The target, a bacterial NAD(P)-binding domain-containing protein: MKLTIIGSTGGSGRQLVAQALARGHEVTAFARNPDKIKIDHPAFRVVKGDVRDSAEVESAVEGQDAVMFSLGAPVRSKEKLRGHGTKTVIDAMVKQGVNRLVSLSALGCGDSEPLLPLKYKYLITPLALRGVYDDHELQEAHIRESGLEWIIVRAGALTNGGLTDSYWHGMRADGRRISAKISRADVADFMLKQLVDDRYIRRMPSISY

The starting design, a 77-residue minibinder: SLNMKKKYLKKVNLLDILKYIQEIMENMIKDDPEDAKEQFDDFERVLFAVVADSEKHRKQAKAFVKKMKKKIEKALQ

The site centered on a largely helical stretch of the target from Leu118 to Leu129, rich in hydrophobic side chains. Beside it lay a loop running from Ala73 to Arg76, along with the positively charged Lys78 and Lys181. All structures and binding outcomes here were computed from models of the complex, not measured.

## Trial 1: Ile24 to Leu

Carrying Ile24 to Leu in its second helix, the binder formed a weaker predicted interaction with the target than the starting design did. Leucine is as large and greasy as isoleucine but branches farther from the backbone. Neither design could be placed reliably on the target, so contacts could not explain the difference.

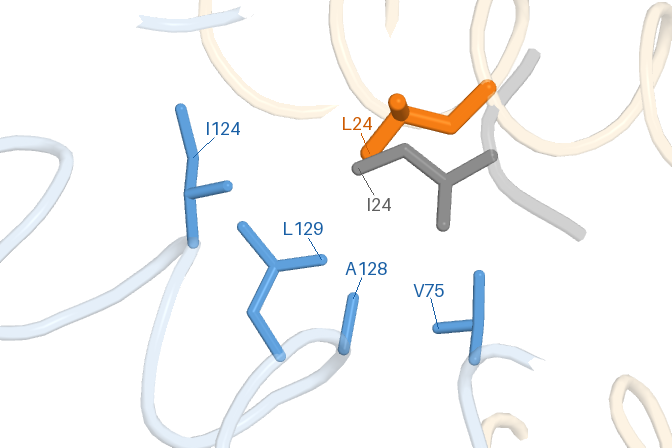
Binder Ile24 (gray) to Leu (orange), with target Val75, Ile124, Ala128 and Leu129 in blue. The close-ups each come from a single predicted structure, whose polar contacts are dashed; the text goes by what most predictions agree on, which may be fewer bonds.

## Trial 2: Lys5 to Tyr

In the Lys5 to Tyr variant, modeled binding was weaker than in the starting design. The substitution traded a flexible, charged side chain in the first helix for an aromatic ring. The binder's position remained uncertain, leaving the cause open.

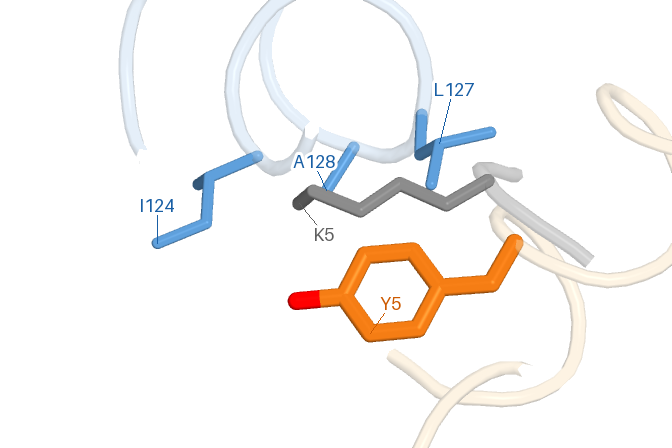
Lys5 to Tyr near target Ile124, Leu127 and Ala128, with the old binder superimposed on the new pose.

## Trial 3: Asp42 to Leu

The modeled complex suggested that Asp42 to Leu, in the third helix, loosened binding. A negative charge gave way to a hydrophobic group, but again there were no dependable contacts to interpret. The starting design remained the current lead.

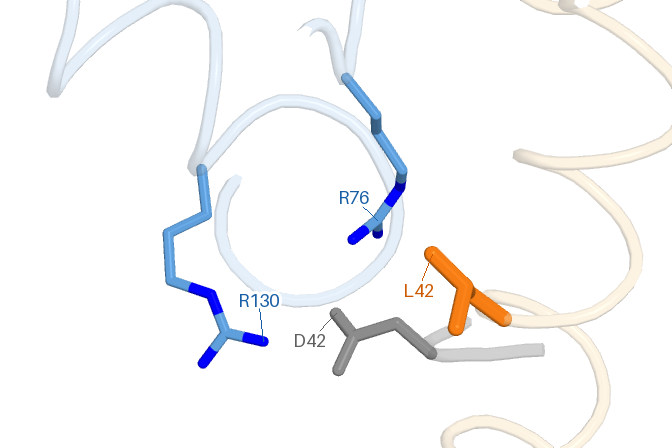
Asp42 to Leu, shown with target Arg76 and Arg130.

## Trial 4: Asp31 to Glu

Introducing Asp31 to Glu in the second helix was predicted to raise binding. The binder now took up a well-defined position, with Glu31 grazing Ala73 in the target's loop.

Glutamate keeps aspartate's charge and reaches one carbon farther. That reach may have helped, though so faint a contact hardly accounted for the result. This variant became the current lead.

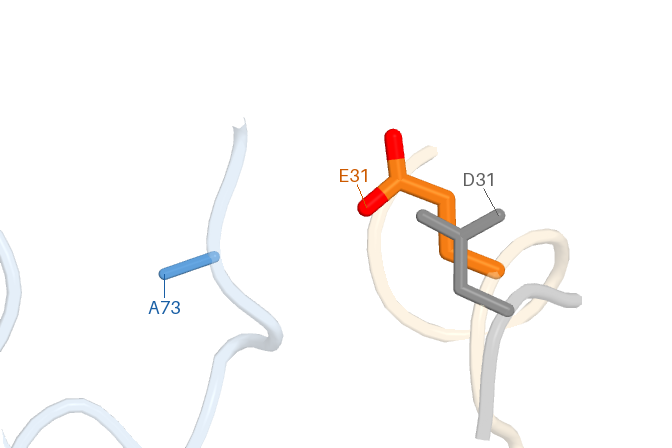
Asp31 to Glu beside target Ala73.

## Trial 5: Asn27 to Asp

When Asn27 to Asp was introduced into the current lead, predicted binding declined sharply. Asn27, in the second helix, had made no consistent contact with the target, yet the variant lost its defined placement. The new negative charge might have repelled the binder's own Glu31, a helical turn away, but the interface itself offered no explanation. Asn27 stayed.

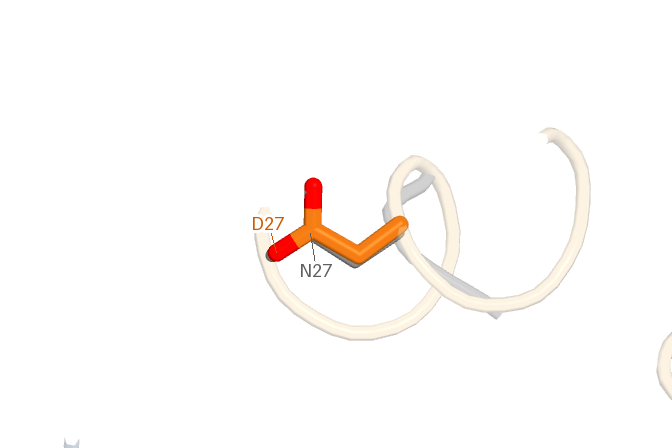
Asn27 to Asp, superimposed on the earlier design's pose, with no target residue near enough to show.

## Trial 6: Met25 to Phe

The Met25 to Phe variant was expected to bind less tightly than the current lead. Met25, also in the second helix, had no lasting contact with the target, and with a rigid ring in its place the binder's position became uncertain. The contacts did not reveal why, and the current lead was unchanged.

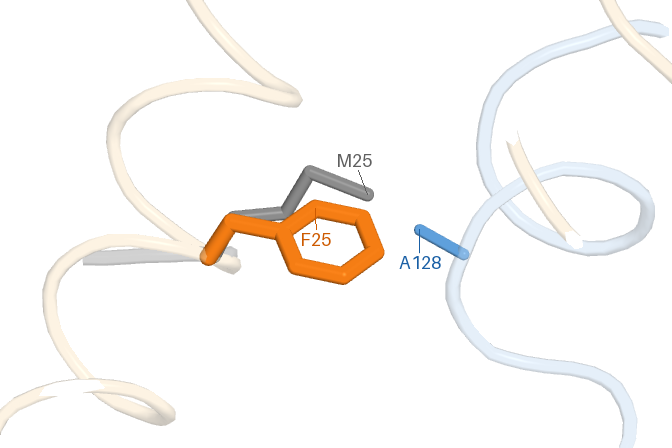
Met25 to Phe near target Ala128, with the variant superimposed on the earlier design's pose.

## Trial 7: Leu9 to Glu

With Leu9 to Glu in its first helix, the binder's computed interaction was far weaker than that of the current lead. Leu9 had brushed target Leu123, whereas the variant had no reliable placement. A carboxylate is costly to strip of water, so it probably sat poorly beside this hydrophobic patch. Leu9 was kept.

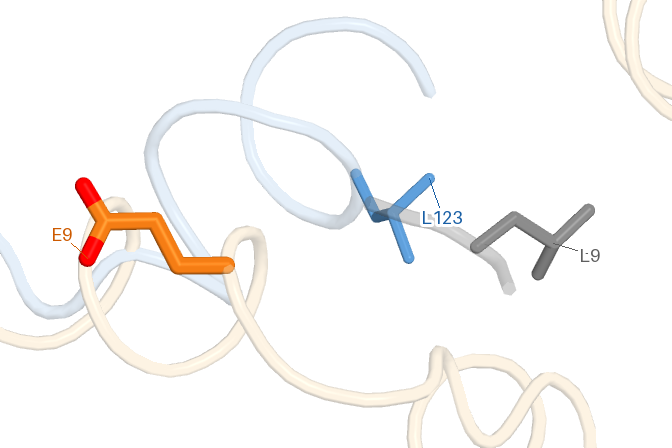
Leu9 to Glu beside target Leu123, with the variant overlaid on the earlier design's pose.

## Trial 8: Ile21 to Val and Asp35 to Val

In the variant combining Ile21 to Val and Asp35 to Val, predicted binding was much weaker than in the current lead. Ile21, in the second helix, had nestled against target Ile124, Leu127 and Ala128. Asp35, in the third, had rested against target Arg76 and hydrogen-bonded to its backbone.

The variant could not be positioned with confidence and was dropped. Valine would fill less space at position 21 and offer no side-chain hydrogen bond at 35, so either substitution, or both, could have been responsible.

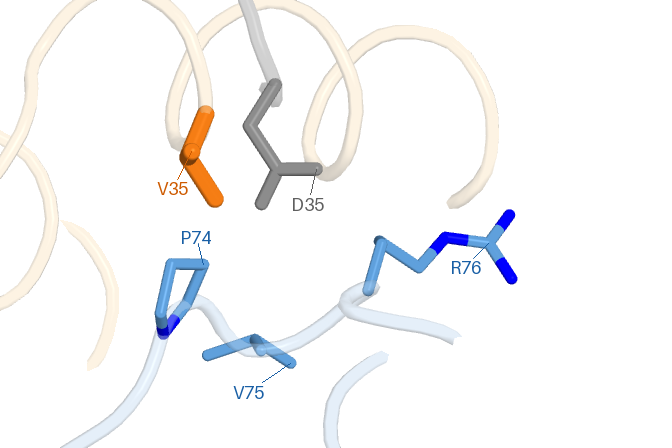
Asp35 to Val, shown with target Pro74, Val75 and Arg76.

## Trial 9: Lys5 to Phe

Modeling suggested that Lys5 to Phe greatly loosened binding relative to the current lead. Lys5 had lain against target Pro126, and the variant lacked a clear binding position. Together with the earlier tyrosine result, this hinted that a broad aromatic ring suited the spot less well than a slender, flexible chain. The substitution was not kept.

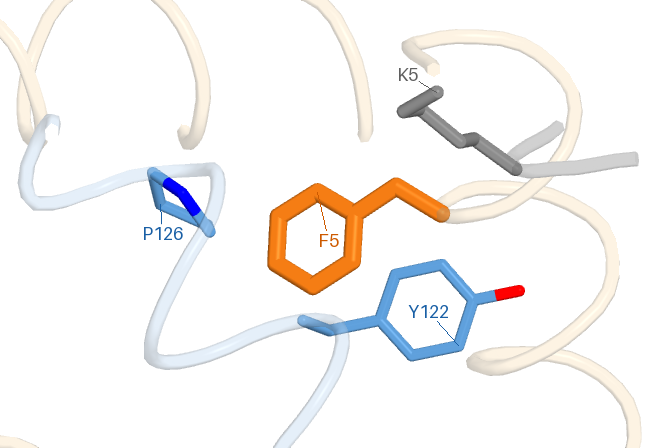
Lys5 to Phe beside target Tyr122 and Pro126.

## Trial 10: Val46 to Lys

Introducing Val46 to Lys in the third helix raised predicted binding by a wide margin. Valine had pressed against target Leu127. Lysine kept that contact and added a hydrogen bond to the backbone of target Pro126. Elsewhere, binder Tyr20 met target Lys181, while binder Leu47 parted from target Leu127.

Lysine likely did two jobs here: its carbon chain could cover a hydrophobic neighbor while its amino tip reached a backbone carbonyl. This variant became the current lead.

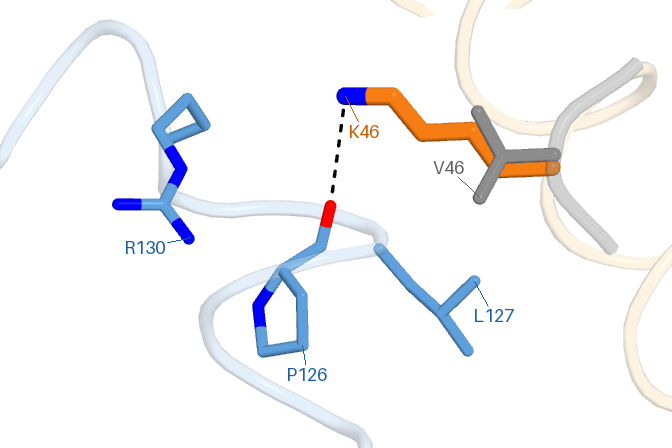
Val46 to Lys, shown with target Pro126, Leu127 and Arg130.

## Trial 11: Tyr8 to Trp

When Tyr8 to Trp was made in the current lead, modeled binding fell steeply. From the first helix, Tyr8 had fitted against target Leu118, Lys119, Tyr122 and Leu123 and hydrogen-bonded to the Lys119 backbone. The variant had no trustworthy placement. Tryptophan is bulkier and lacks the hydroxyl, so it probably could not reproduce that fit. Tyr8 stayed.

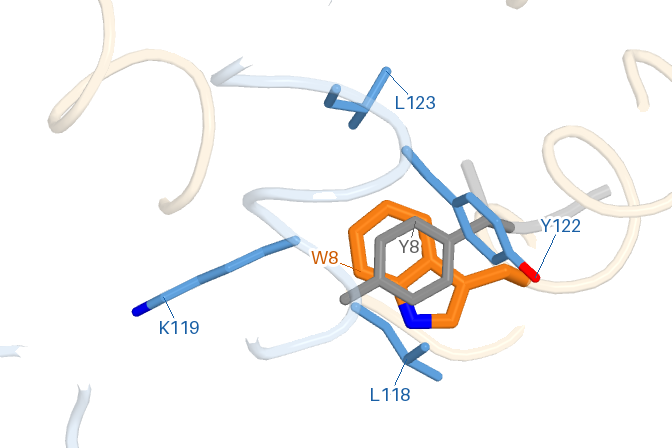
Tyr8 to Trp among target Leu118, Lys119, Tyr122 and Leu123.

## Trial 12: Asp32 to Tyr and Val50 to Ile

The variant with Asp32 to Tyr, in a loop, and Val50 to Ile, in the third helix, was expected to bind less tightly than the current lead. Asp32 had only skimmed target Arg76, while Tyr32 leaned on both Pro74 and Arg76. Ile50 firmed up valine's faint contacts with target Leu123 and Leu127. Binder Lys5 and Leu47 also reached target Tyr122 and Leu127, respectively.

However, binder Glu31 left target Val75, binder Asp35 lost its hydrogen bond to target Arg76, and binder Lys46 came off target Leu127. Those losses may have outweighed the new packing, and the pair was set aside.

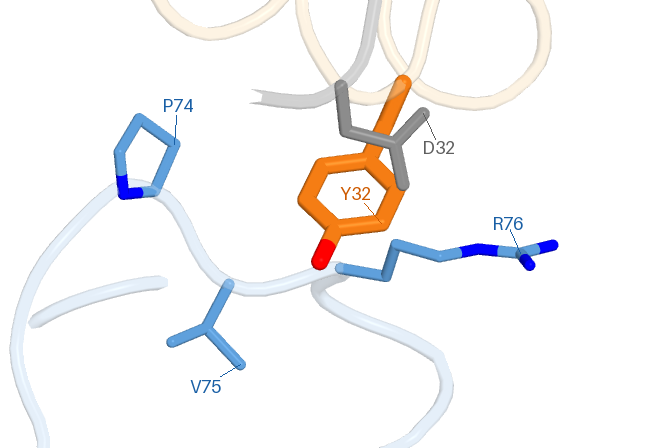
Asp32 to Tyr beside target Pro74, Val75 and Arg76.

## Trial 13: Lys5 to Met and Met25 to Phe

Carrying Lys5 to Met and Met25 to Phe, the binder formed a stronger predicted interaction than the current lead. Met5 preserved lysine's contact with target Pro126. Met25 had by now settled against target Ala128, which Phe25 touched only lightly.

Methionine is slender like lysine but uncharged, which could suit a proline surface. Still, the contacts did not explain the gain. Phe25 had fared worse alone, but in an earlier design, so neither substitution could take the credit. Both were carried into the current lead.

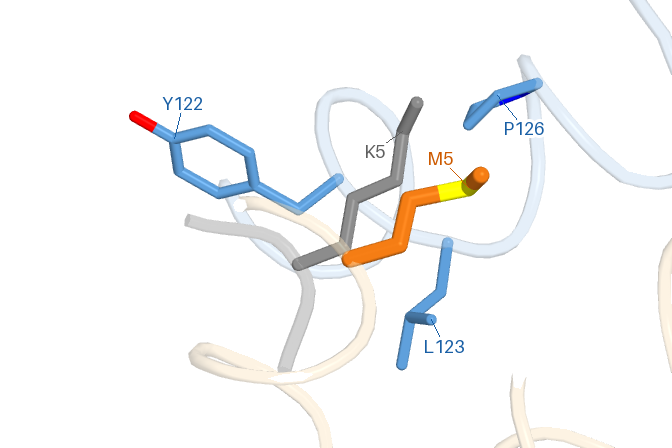
Lys5 to Met, shown with target Tyr122, Leu123 and Pro126.

## Trial 14: Leu9 to Tyr

In the Leu9 to Tyr variant, computed binding was about as strong as in the current lead. Tyr9 made fuller contact with target Leu123 than leucine had. Binder Met5 also reached target Leu123 and Leu127, and binder Ile17 met target Lys119. The position seemed to tolerate a neutral ring better than glutamate's charge, but the added packing brought no clear benefit, and Leu9 remained.

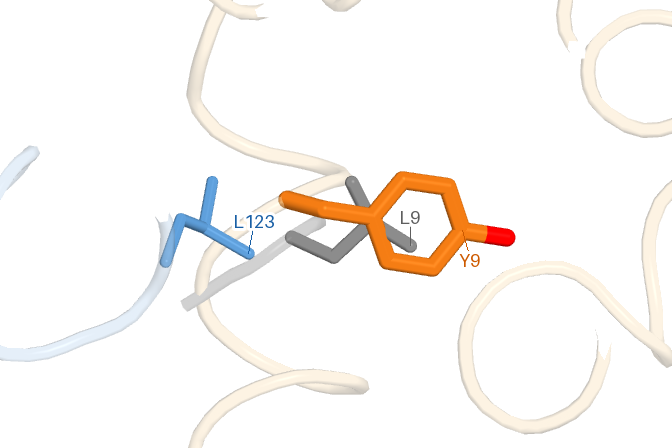
Leu9 to Tyr next to target Leu123.

## Trial 15: Ile24 to Val and Phe43 to Trp

The modeled complex suggested that Ile24 to Val with Phe43 to Trp greatly loosened binding versus the current lead. Val24 retained isoleucine's contact with target Leu129. In the third helix, Trp43 kept phenylalanine's contact with target Leu127 and extended to Ala128.

Meanwhile, binder Ile21 lost touch with target Leu127, and binder Lys46 lost its hydrogen bond to target Pro126. The larger ring may have crowded these neighbors, though the smaller valine could also have contributed. Neither was kept.

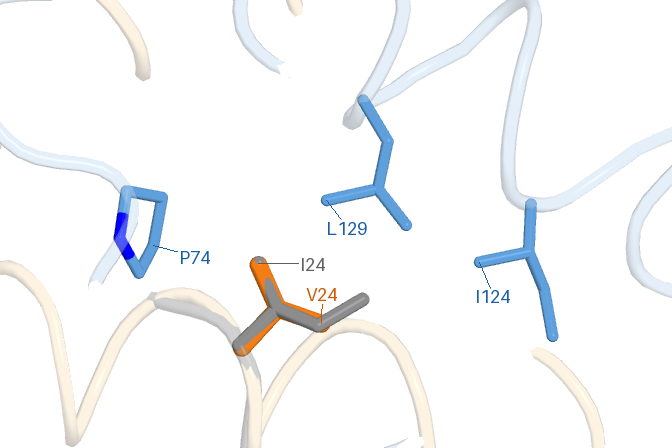
Ile24 to Val, shown with target Pro74, Ile124 and Leu129.

## The final design

The best design overall came from trial 13 and combined Lys5 to Met, Met25 to Phe, Asp31 to Glu and Val46 to Lys. It was predicted to bind far better than the start, with a confidently modeled interface.

Its sequence: SLNMMKKYLKKVNLLDILKYIQEIFENMIKEDPEDAKEQFDDFERKLFAVVADSEKHRKQAKAFVKKMKKKIEKALQ

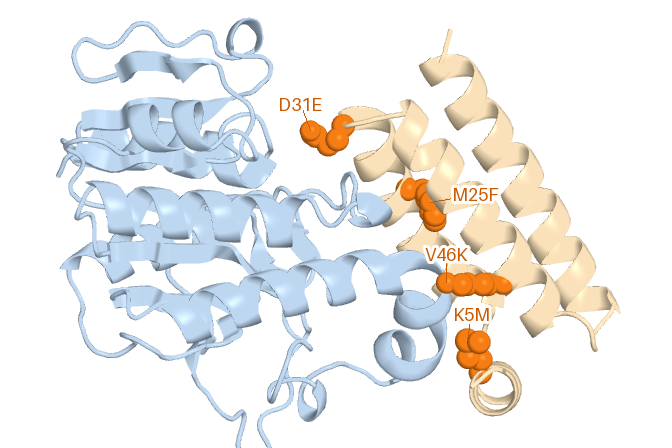
The final complex, with the target in pale blue, the binder in pale orange and side chains that differ from the start as orange spheres.

## What this target wants from a binder

The predictions favored close hydrophobic cover over the target's Leu118 to Leu129 stretch. Binder Ile17, Ile21, Ile24 and Phe43 supplied much of it, with Met4 and Met5 lying on target Tyr122 and Pro126. Along the target's loop, binder Met28 met Pro74, and binder Glu31 met Ala73 and Val75.

They also favored side chains that both packed and formed hydrogen bonds: tyrosines at binder positions 8 and 20 for target Lys119, aspartate at 35 for the backbone of target Arg76, and lysine at 46 for the backbone of target Pro126.

The models argued against aromatic rings at binder position 5, tryptophan at 8, negative charge at 9 or 27, and leucine at 24 or 42. Valines at 21 and 35, Tyr32 with Ile50, and Val24 with Trp43 were disfavored as pairs. Extra packing did not reliably improve predicted binding, and variants that gained it while losing a hydrogen bond to the target's backbone fared worse.